A nanobody against a HicA family toxin

A proline on an exposed loop is the landmark of this site on the target, an addiction module toxin of the HicA family. The site also takes in the face of a helix and the neighbouring strands. The binder is a 123-residue nanobody, and its variants are ranked here, each against the running best. All structures and outcomes come from comparing computed models of the interface, and none is measured.

Target sequence: MSSVDYSRLRSLAARRLIRALLDEGFLFVRQRGSHRRYAHPDGRRVTVPFTRSGETFAAGTLKSIIELQAKWSGEDLQRMGLL

Starting binder: EVQVVESGGGLVQPGGSLRLSCAASGFTDGGKEQVTAWYRQAPGNQHERVAIIFLKGRTIYPDSVKGRFTISRDNAKNTGYLQMNSLKSEDTAVYYCARIKINFDDGTQTYYWGQGTQVTVSS

A model of the two together, with the target as the first chain:
């Protein structure tokens, strides 16, 4: 099964990731320091490192957010216009 | 000034149906839509979200109402709806509509609440 190439996503700004979370039904919970938490009505929770809306993420951090926390697949990313 | 008004509640027998409405007015951004959600609260319980419809039309329901409740909207009338079928006594609650304006500039949201409409399911 092919995995998503997260190096292609390195330019993804925090505001675009947050926009995708909001579009997919996550809602803002709170921010503690440089970490924002979003929660989905189905129980998923995502913590996004955030100090500026234009910042980007290390590939490992982005993989954790997408695969482990938001539980998005490569097909989900294509549907969202992120790939 | 934003106003959110629920209607359509009432007394119904188990197995019956009701359709709730959620009319909104006073949003100044014109063509922007709000996320619509329905919550309920029974005496002695915490409130529970029972339906949400997102800006692109995706819907989500908890297991307690999935298959029985359907949320929809009519953007031309700035009105959301909750169709409730196969009602049970445990659905008895005050139902609240929330219109949720997404603040894309900062990644947060603002909730606008109605005053609630009573739904009572009793034989």
């Amino acid at each position: 099964m092919s995995s998503v190439d997260y190096s292609r996503l390195r330019s993804l700004a925090a505001r675009r990731l947050i926009r995708a979370l909001l579009d997919e039904g996550f809602l803002f919970v709170r921010q503690r320091g440089s970490h924002r938490r979003y929660a989905h009505p189905d129980g998923r929770r995502v913590t996004v490192p955030f100090t500026r809306s234009g910042e980007t993420f290390a590939a490992g951090t982005l993989k954790s957010i997408i695969e482990l926390q938001a539980k998005w697949s490569g097909e989900d990313l294509q549907r969202m216009g992120l790939l | 000034e934003v106003q959110v008004v629920e209607s359509g509640g009432g007394l119904v027998q188990p197995g019956g149906s009701l359709r709730l409405s959620c009319a909104a007015s006073g949003f100044t951004d014109g063509g922007k839509e709000q996320v619509t959600a329905w919550y309920r609260q029974a005496p002695g319980n915490q409130h529970e979200r029972v339906a949400i419809i997102f800006l692109k039309g995706r819907t989500i329901y908890p297991d307690s109402v999935k298959g029985r409740f359907t949320i929809s909207r009519d953007n031309a009338k700035n009105t959301g709806y909750l169709q409730m079928n196969s009602l049970k006594s445990e659905d008895t609650a005050v139902y609240y509509c929330a219109r949720i304006k997404i603040n894309f500039d900062d990644g947060t949201q603002t909730y606008y609440w109605g005053q609630g409409t009573q739904v009572t399911v009793s034989s």

Numbering is sequential along each chain, with no antibody scheme applied. At the start, the binder's framework R49 and CDR2 residues I52 and F54 gather around that proline, target P41. In CDR3, I102 and F104 lie against the target's helix, D106 and G107 make backbone hydrogen bonds to target strand residues R36 and Y38, and T108 and Q109 meet target F28. All substitutions are in the binder.

Modeling suggests that with D106->L the binder gains affinity for the target. The backbone hydrogen bond to target R36 survives, and binder F104 picks up contact with target D23. The leucine makes no new contact itself, so any benefit may come from how the loop settles. This candidate becomes the running best.

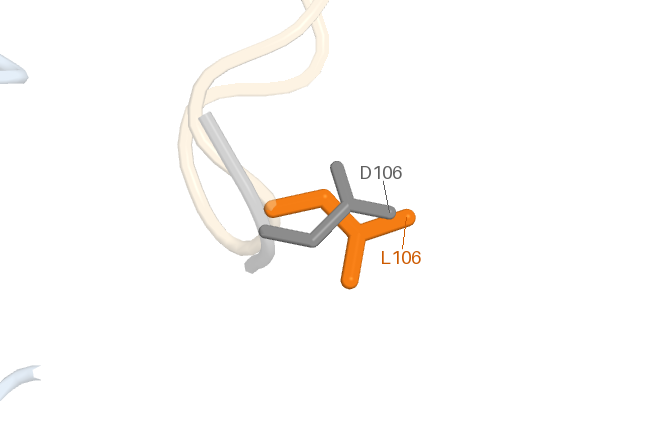
D106->L, with the old side chain gray and the new one orange; target residues, blue in other close-ups, are too distant to appear. Only one of the repeated predictions is pictured each time, with dashes for its possible hydrogen bonds; the text counts only contacts that most of the models share.

Predicted binding after F104->E is far worse than that of the running best. The phenylalanine spans target R19, L22 and D23, while glutamate keeps only R19, and several CDR2 contacts fall away too. A new salt bridge to that arginine apparently cannot replace a ring covering the nonpolar part of the helix. Binder F104 stays.

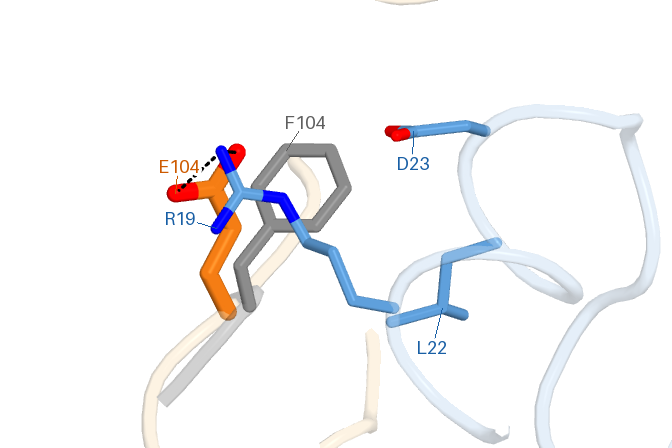
F104->E beside target R19, L22 and D23.

What is modeled next is G107->S/Y111->L, and it appears to impair binding severely. Beforehand, the glycine backbone bonds to target Y38 and the tyrosine only grazes target L27. The candidate has no reliable placement on the target and is dropped. Crowding at the glycine is plausible, though the pair cannot separate the two effects.

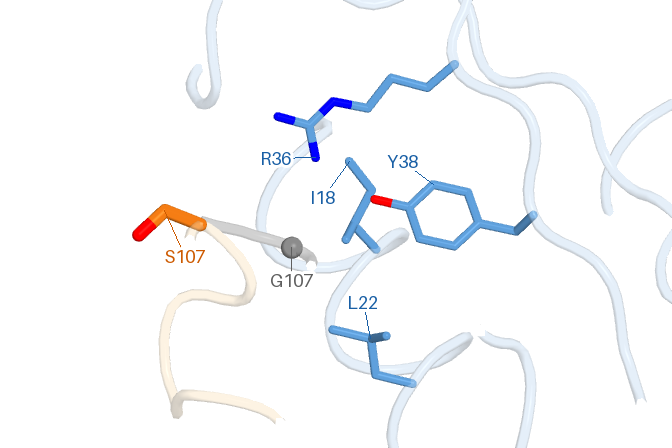
G107->S, laid onto the earlier design's pose, with target I18, L22, R36 and Y38.

I60->N/N103->I/Q109->I leaves the binder's computed hold on the target far looser. In the running best, binder I60 rests on target P41 and D42, binder N103 brushes target L22, and binder Q109 lies over target L27 and F28, hydrogen bonding to the latter's backbone. Isoleucine has no polar side chain for such a bond, but without a dependable pose the loss cannot be assigned. None of the three is kept.

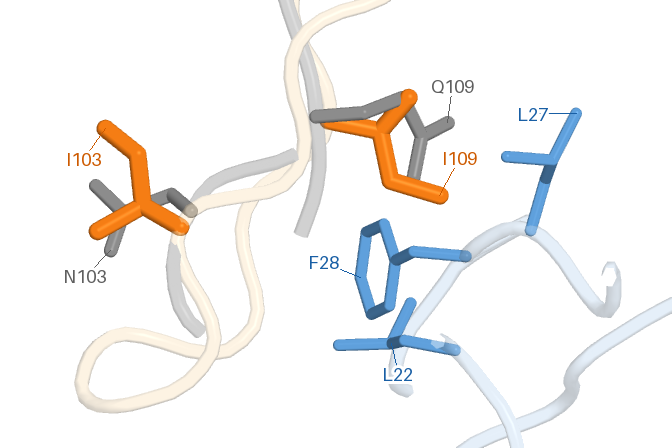
Q109->I and N103->I, laid onto the earlier design's pose, with target L22, L27 and F28.

With G107->R, the binder is expected to bind much less readily. The model no longer places it with confidence, and here the glycine substitution acts alone. The backbone at this position comes close enough to bond to target Y38, which probably leaves little room for a long side chain.

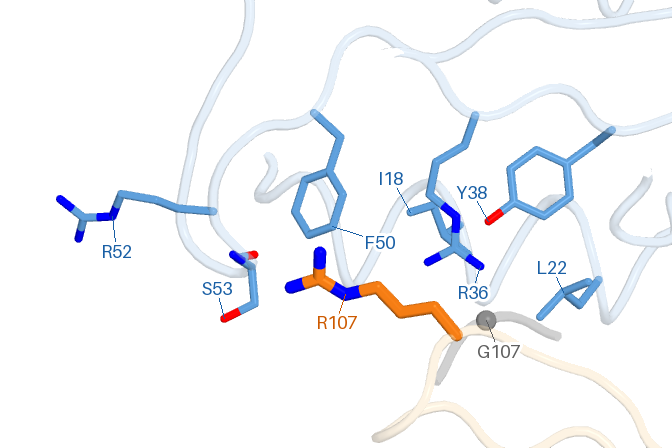
G107->R among target I18, L22, R36, Y38, F50, R52 and S53.

In predicted binding, G107->E makes the binder far inferior to the running best. Again a pose with a backbone bond to target Y38 gives way to an uncertain one. Since opposite charges fare alike, the likely requirement is glycine's small size or its freedom of backbone angles. The glycine stays.

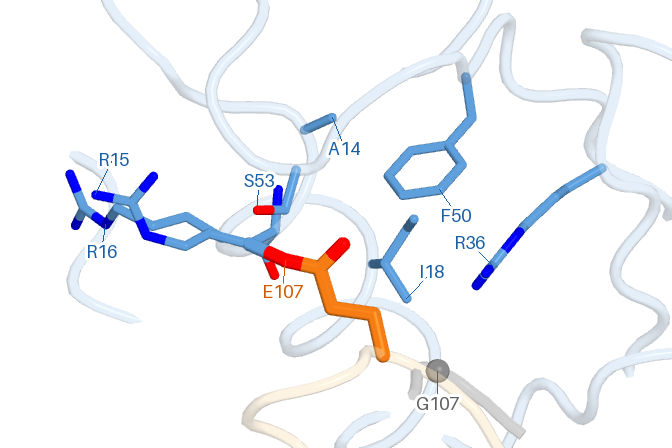
G107->E among target A14, R15, R16, I18, R36, F50 and S53.

The models indicate that upon R58->N/F104->Y the binder gains affinity. The arginine forms a salt bridge with target D42 but also sits near the positive target R44, and asparagine gives up both the attraction and the possible repulsion. Tyrosine keeps a ring against target R19 and L22 and adds a hydrogen bond to target D23. Either change could help, and both enter the running best.

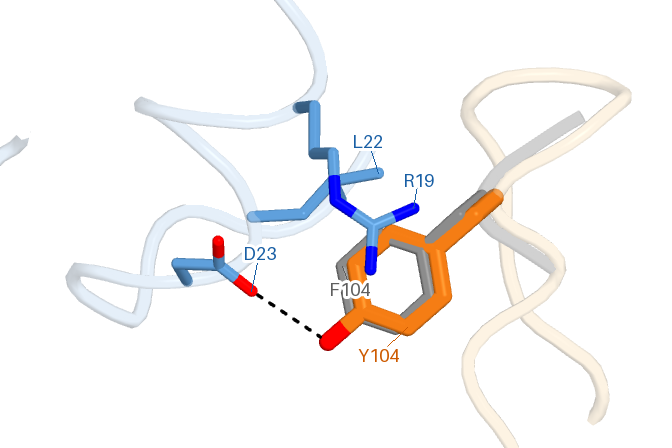
F104->Y beside target R19, L22 and D23.

Computed binding after G30->S/I60->Y/T108->I is on par with that of the running best. Binder position 30 has no lasting contact either way, the tyrosine adds target H40 to P41 and D42, and isoleucine meets target F28 as threonine does. Binder G107 also gains a backbone bond to target R36. The extra contacts bring no evident advantage, and the candidate is set aside.

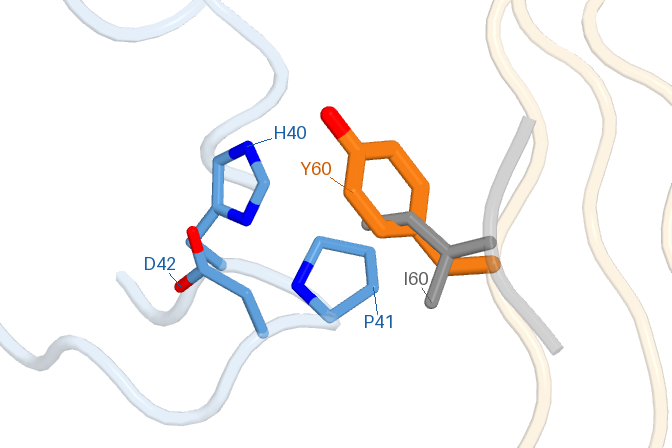
I60->Y beside target H40, P41 and D42.

The modeled change is now F54->I/I60->R, and it appears to leave binding unaffected. Isoleucine retains the contacts with target G25 and P41, so an aromatic ring seems unnecessary there. Arginine lies along target P41 and D42 without forming a salt bridge, and binder G107 again bonds to target R36. Neither substitution is carried forward.

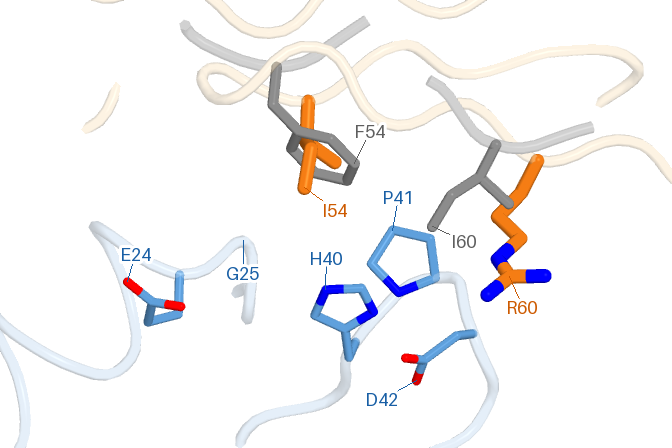
F54->I/I60->R with target E24, G25, H40, P41 and D42.

L106->I/G107->P/T108->V leaves the predicted grip on the target much weaker. The original three residues supply backbone bonds to target R36 and Y38 and contact with target F28, whereas the candidate finds no trustworthy pose and is dropped. Proline is rigid and lacks an amide hydrogen, making it the natural suspect given the other glycine replacements, although its neighbours may contribute.

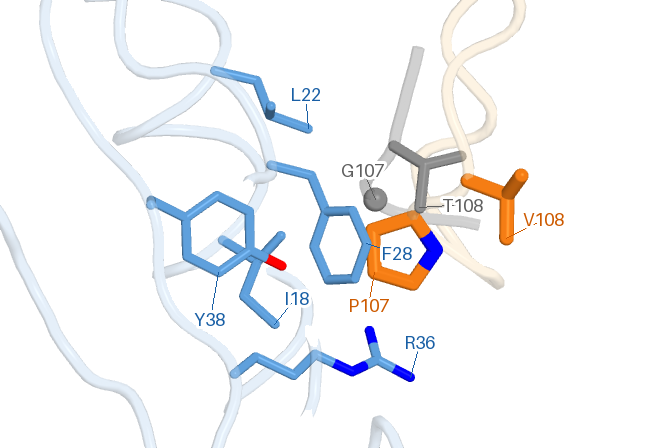
G107->P and T108->V with target I18, L22, F28, R36 and Y38.

Carrying E33->K/T108->M, the binder is expected to bind about as before. The charge reversal falls on a CDR1 position with no stable target contact. Methionine takes over threonine's contact with target F28, suggesting tolerance of different shapes, and the bond from binder G107 to target R36 appears again. The running best is unchanged.

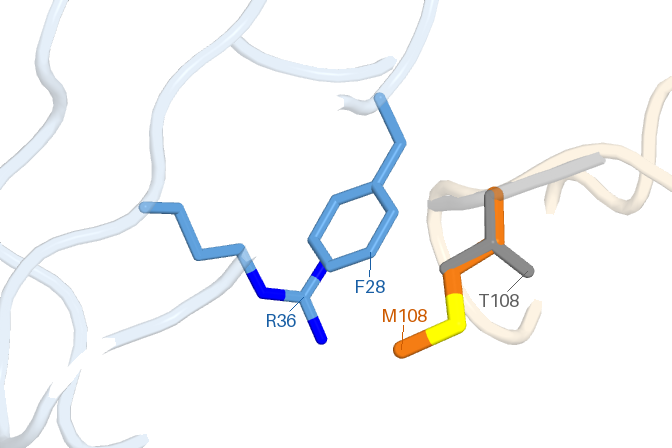
T108->M beside target F28 and R36.

For modeled binding, Y104->F presumably puts the binder level with the running best. The hydrogen bond to target D23 goes, while the ring stays against target R19 and L22. The hydroxyl therefore seems dispensable, which points to R58->N as the likelier source of the earlier paired gain. The running best keeps its tyrosine.

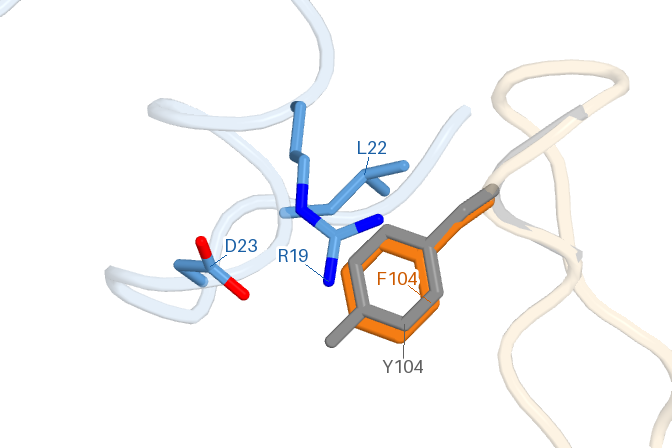
Y104->F beside target R19, L22 and D23.

Modeling suggests that with I102->W/Q109->N the binder loses much of its affinity. The isoleucine normally sits against target L22, and the glutamine reaches target L27 and F28. Tryptophan may be too bulky, or asparagine too short to bond to the backbone of target F28, but the pose is too uncertain to tell. Both are discarded.

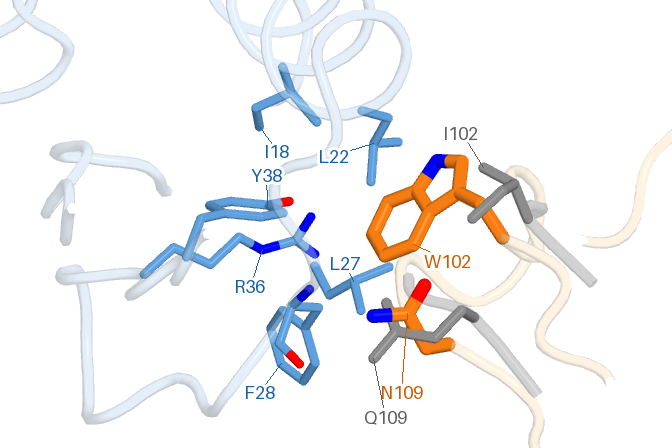
I102->W/Q109->N, laid onto the earlier design's pose, with target I18, L22, L27, F28, R36 and Y38.

Predicted binding after E33->N/F54->L/Y104->F is better than that of the running best. Binder position 33 still makes no steady contact, and leucine keeps target G25 while losing P41. Phenylalanine lies against target R19, L22 and D23 without the hydrogen bond, and binder G107 adds its bond to target R36. That bond also occurs in candidates that merely tie, so the contacts do not explain the gain. All three substitutions are carried forward.

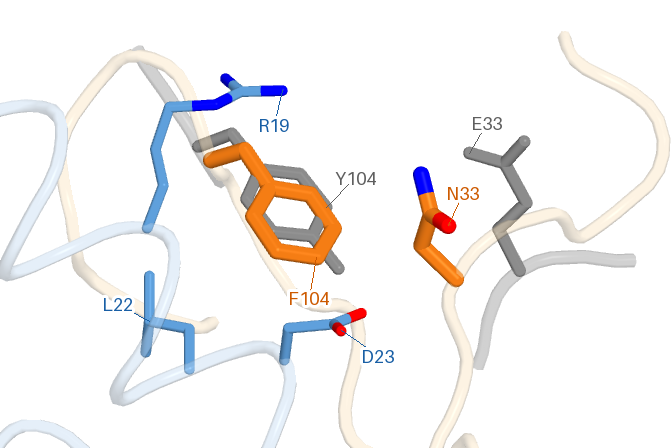
Y104->F and E33->N, with target R19, L22 and D23.

Given I52->R/L54->D/F104->V, the binder is computed to bind far less readily. Arginine stays on target P41 and bonds to the backbone of target G25, but aspartate hardly reaches that glycine, and valine only skims target R19 and L22. Hydrogen bonds from binder R49 to target P41 and from binder G107 to target R36 also disappear. Thinner nonpolar packing on both helix and loop is a reasonable reading, and the candidate is dropped.

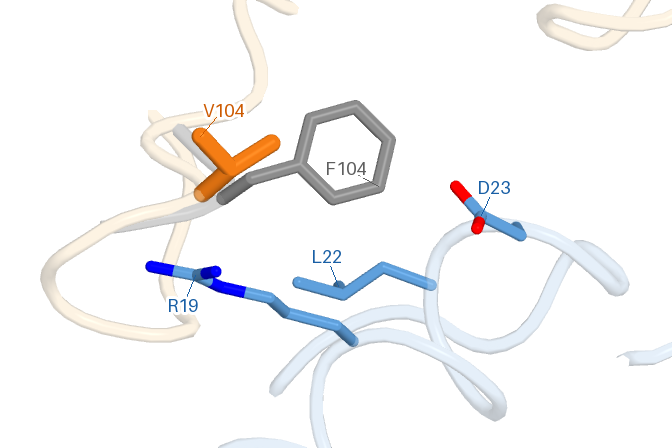
F104->V beside target R19, L22 and D23.

In terms of predicted binding, D105->S makes the binder about equal to the running best. Neither side chain holds a target contact, and the bond from binder G107 to target R36 lapses at no apparent cost. The aspartate is retained.

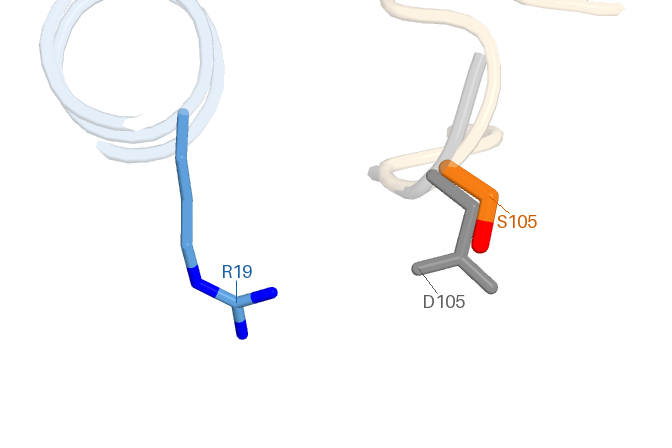
D105->S near target R19.

With N103->P, the modeled binder engages the target much less readily. The asparagine has only a glancing contact with target L22, yet proline appears to rearrange the loop. Binder P103 and F104 form backbone bonds to target R19, and binder L106 moves against target I18 and F50. Meanwhile the phenylalanine ring loses its packing on target R19, L22 and D23, which probably outweighs these additions. The proline is not kept.

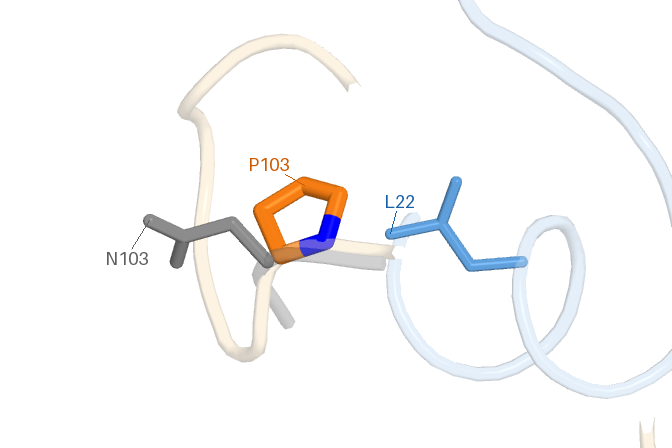
N103->P near target L22.

The best design overall is the starting binder with E33->N/F54->L/R58->N/D106->L, with position 104 back at phenylalanine. Its predicted binding is far better than that of the start, and its interface is modeled with confidence.

Final binder: EVQVVESGGGLVQPGGSLRLSCAASGFTDGGKNQVTAWYRQAPGNQHERVAIILLKGNTIYPDSVKGRFTISRDNAKNTGYLQMNSLKSEDTAVYYCARIKINFDLGTQTYYWGQGTQVTVSS

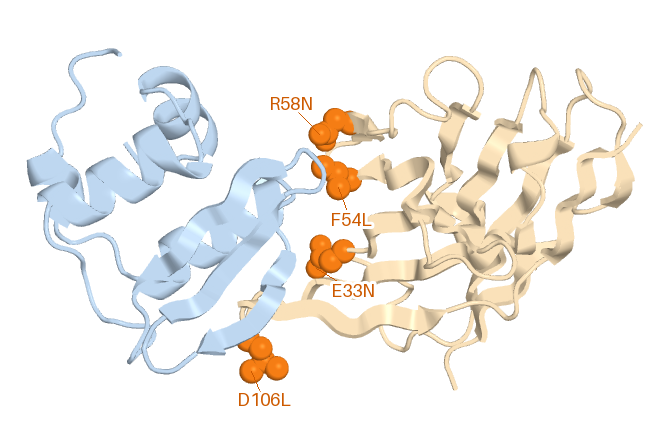
The final complex, with the target pale blue, the binder pale orange and the side chains that differ from the start as orange spheres.

The predictions favor a CDR3 that covers the target's helix and runs its backbone close along the strands. That means an aromatic ring at binder position 104, either phenylalanine or tyrosine, over target R19 and L22, and glycine at binder position 107 beside target Y38. Leucine is preferred to aspartate at binder position 106. Binder I102 on target L22 and binder Q109 on target L27 and F28 are prudent to keep, though they are only replaced alongside other substitutions.

Around target P41, the favored arrangement has binder R49, I52 and I60 on the proline, a nonpolar residue at 54 against target G25, and probably a neutral residue at 58, where arginine sits near target R44. Binder K56 adds a salt bridge to target E24, though it lies near target R79 and its value is untested. There is latitude at binder position 60, which accepts tyrosine or arginine, and at 108, which accepts isoleucine or methionine. The predictions argue against any replacement of binder G107, against proline at 103, and against trading the ring at 104 for an acidic or, less certainly, a small side chain.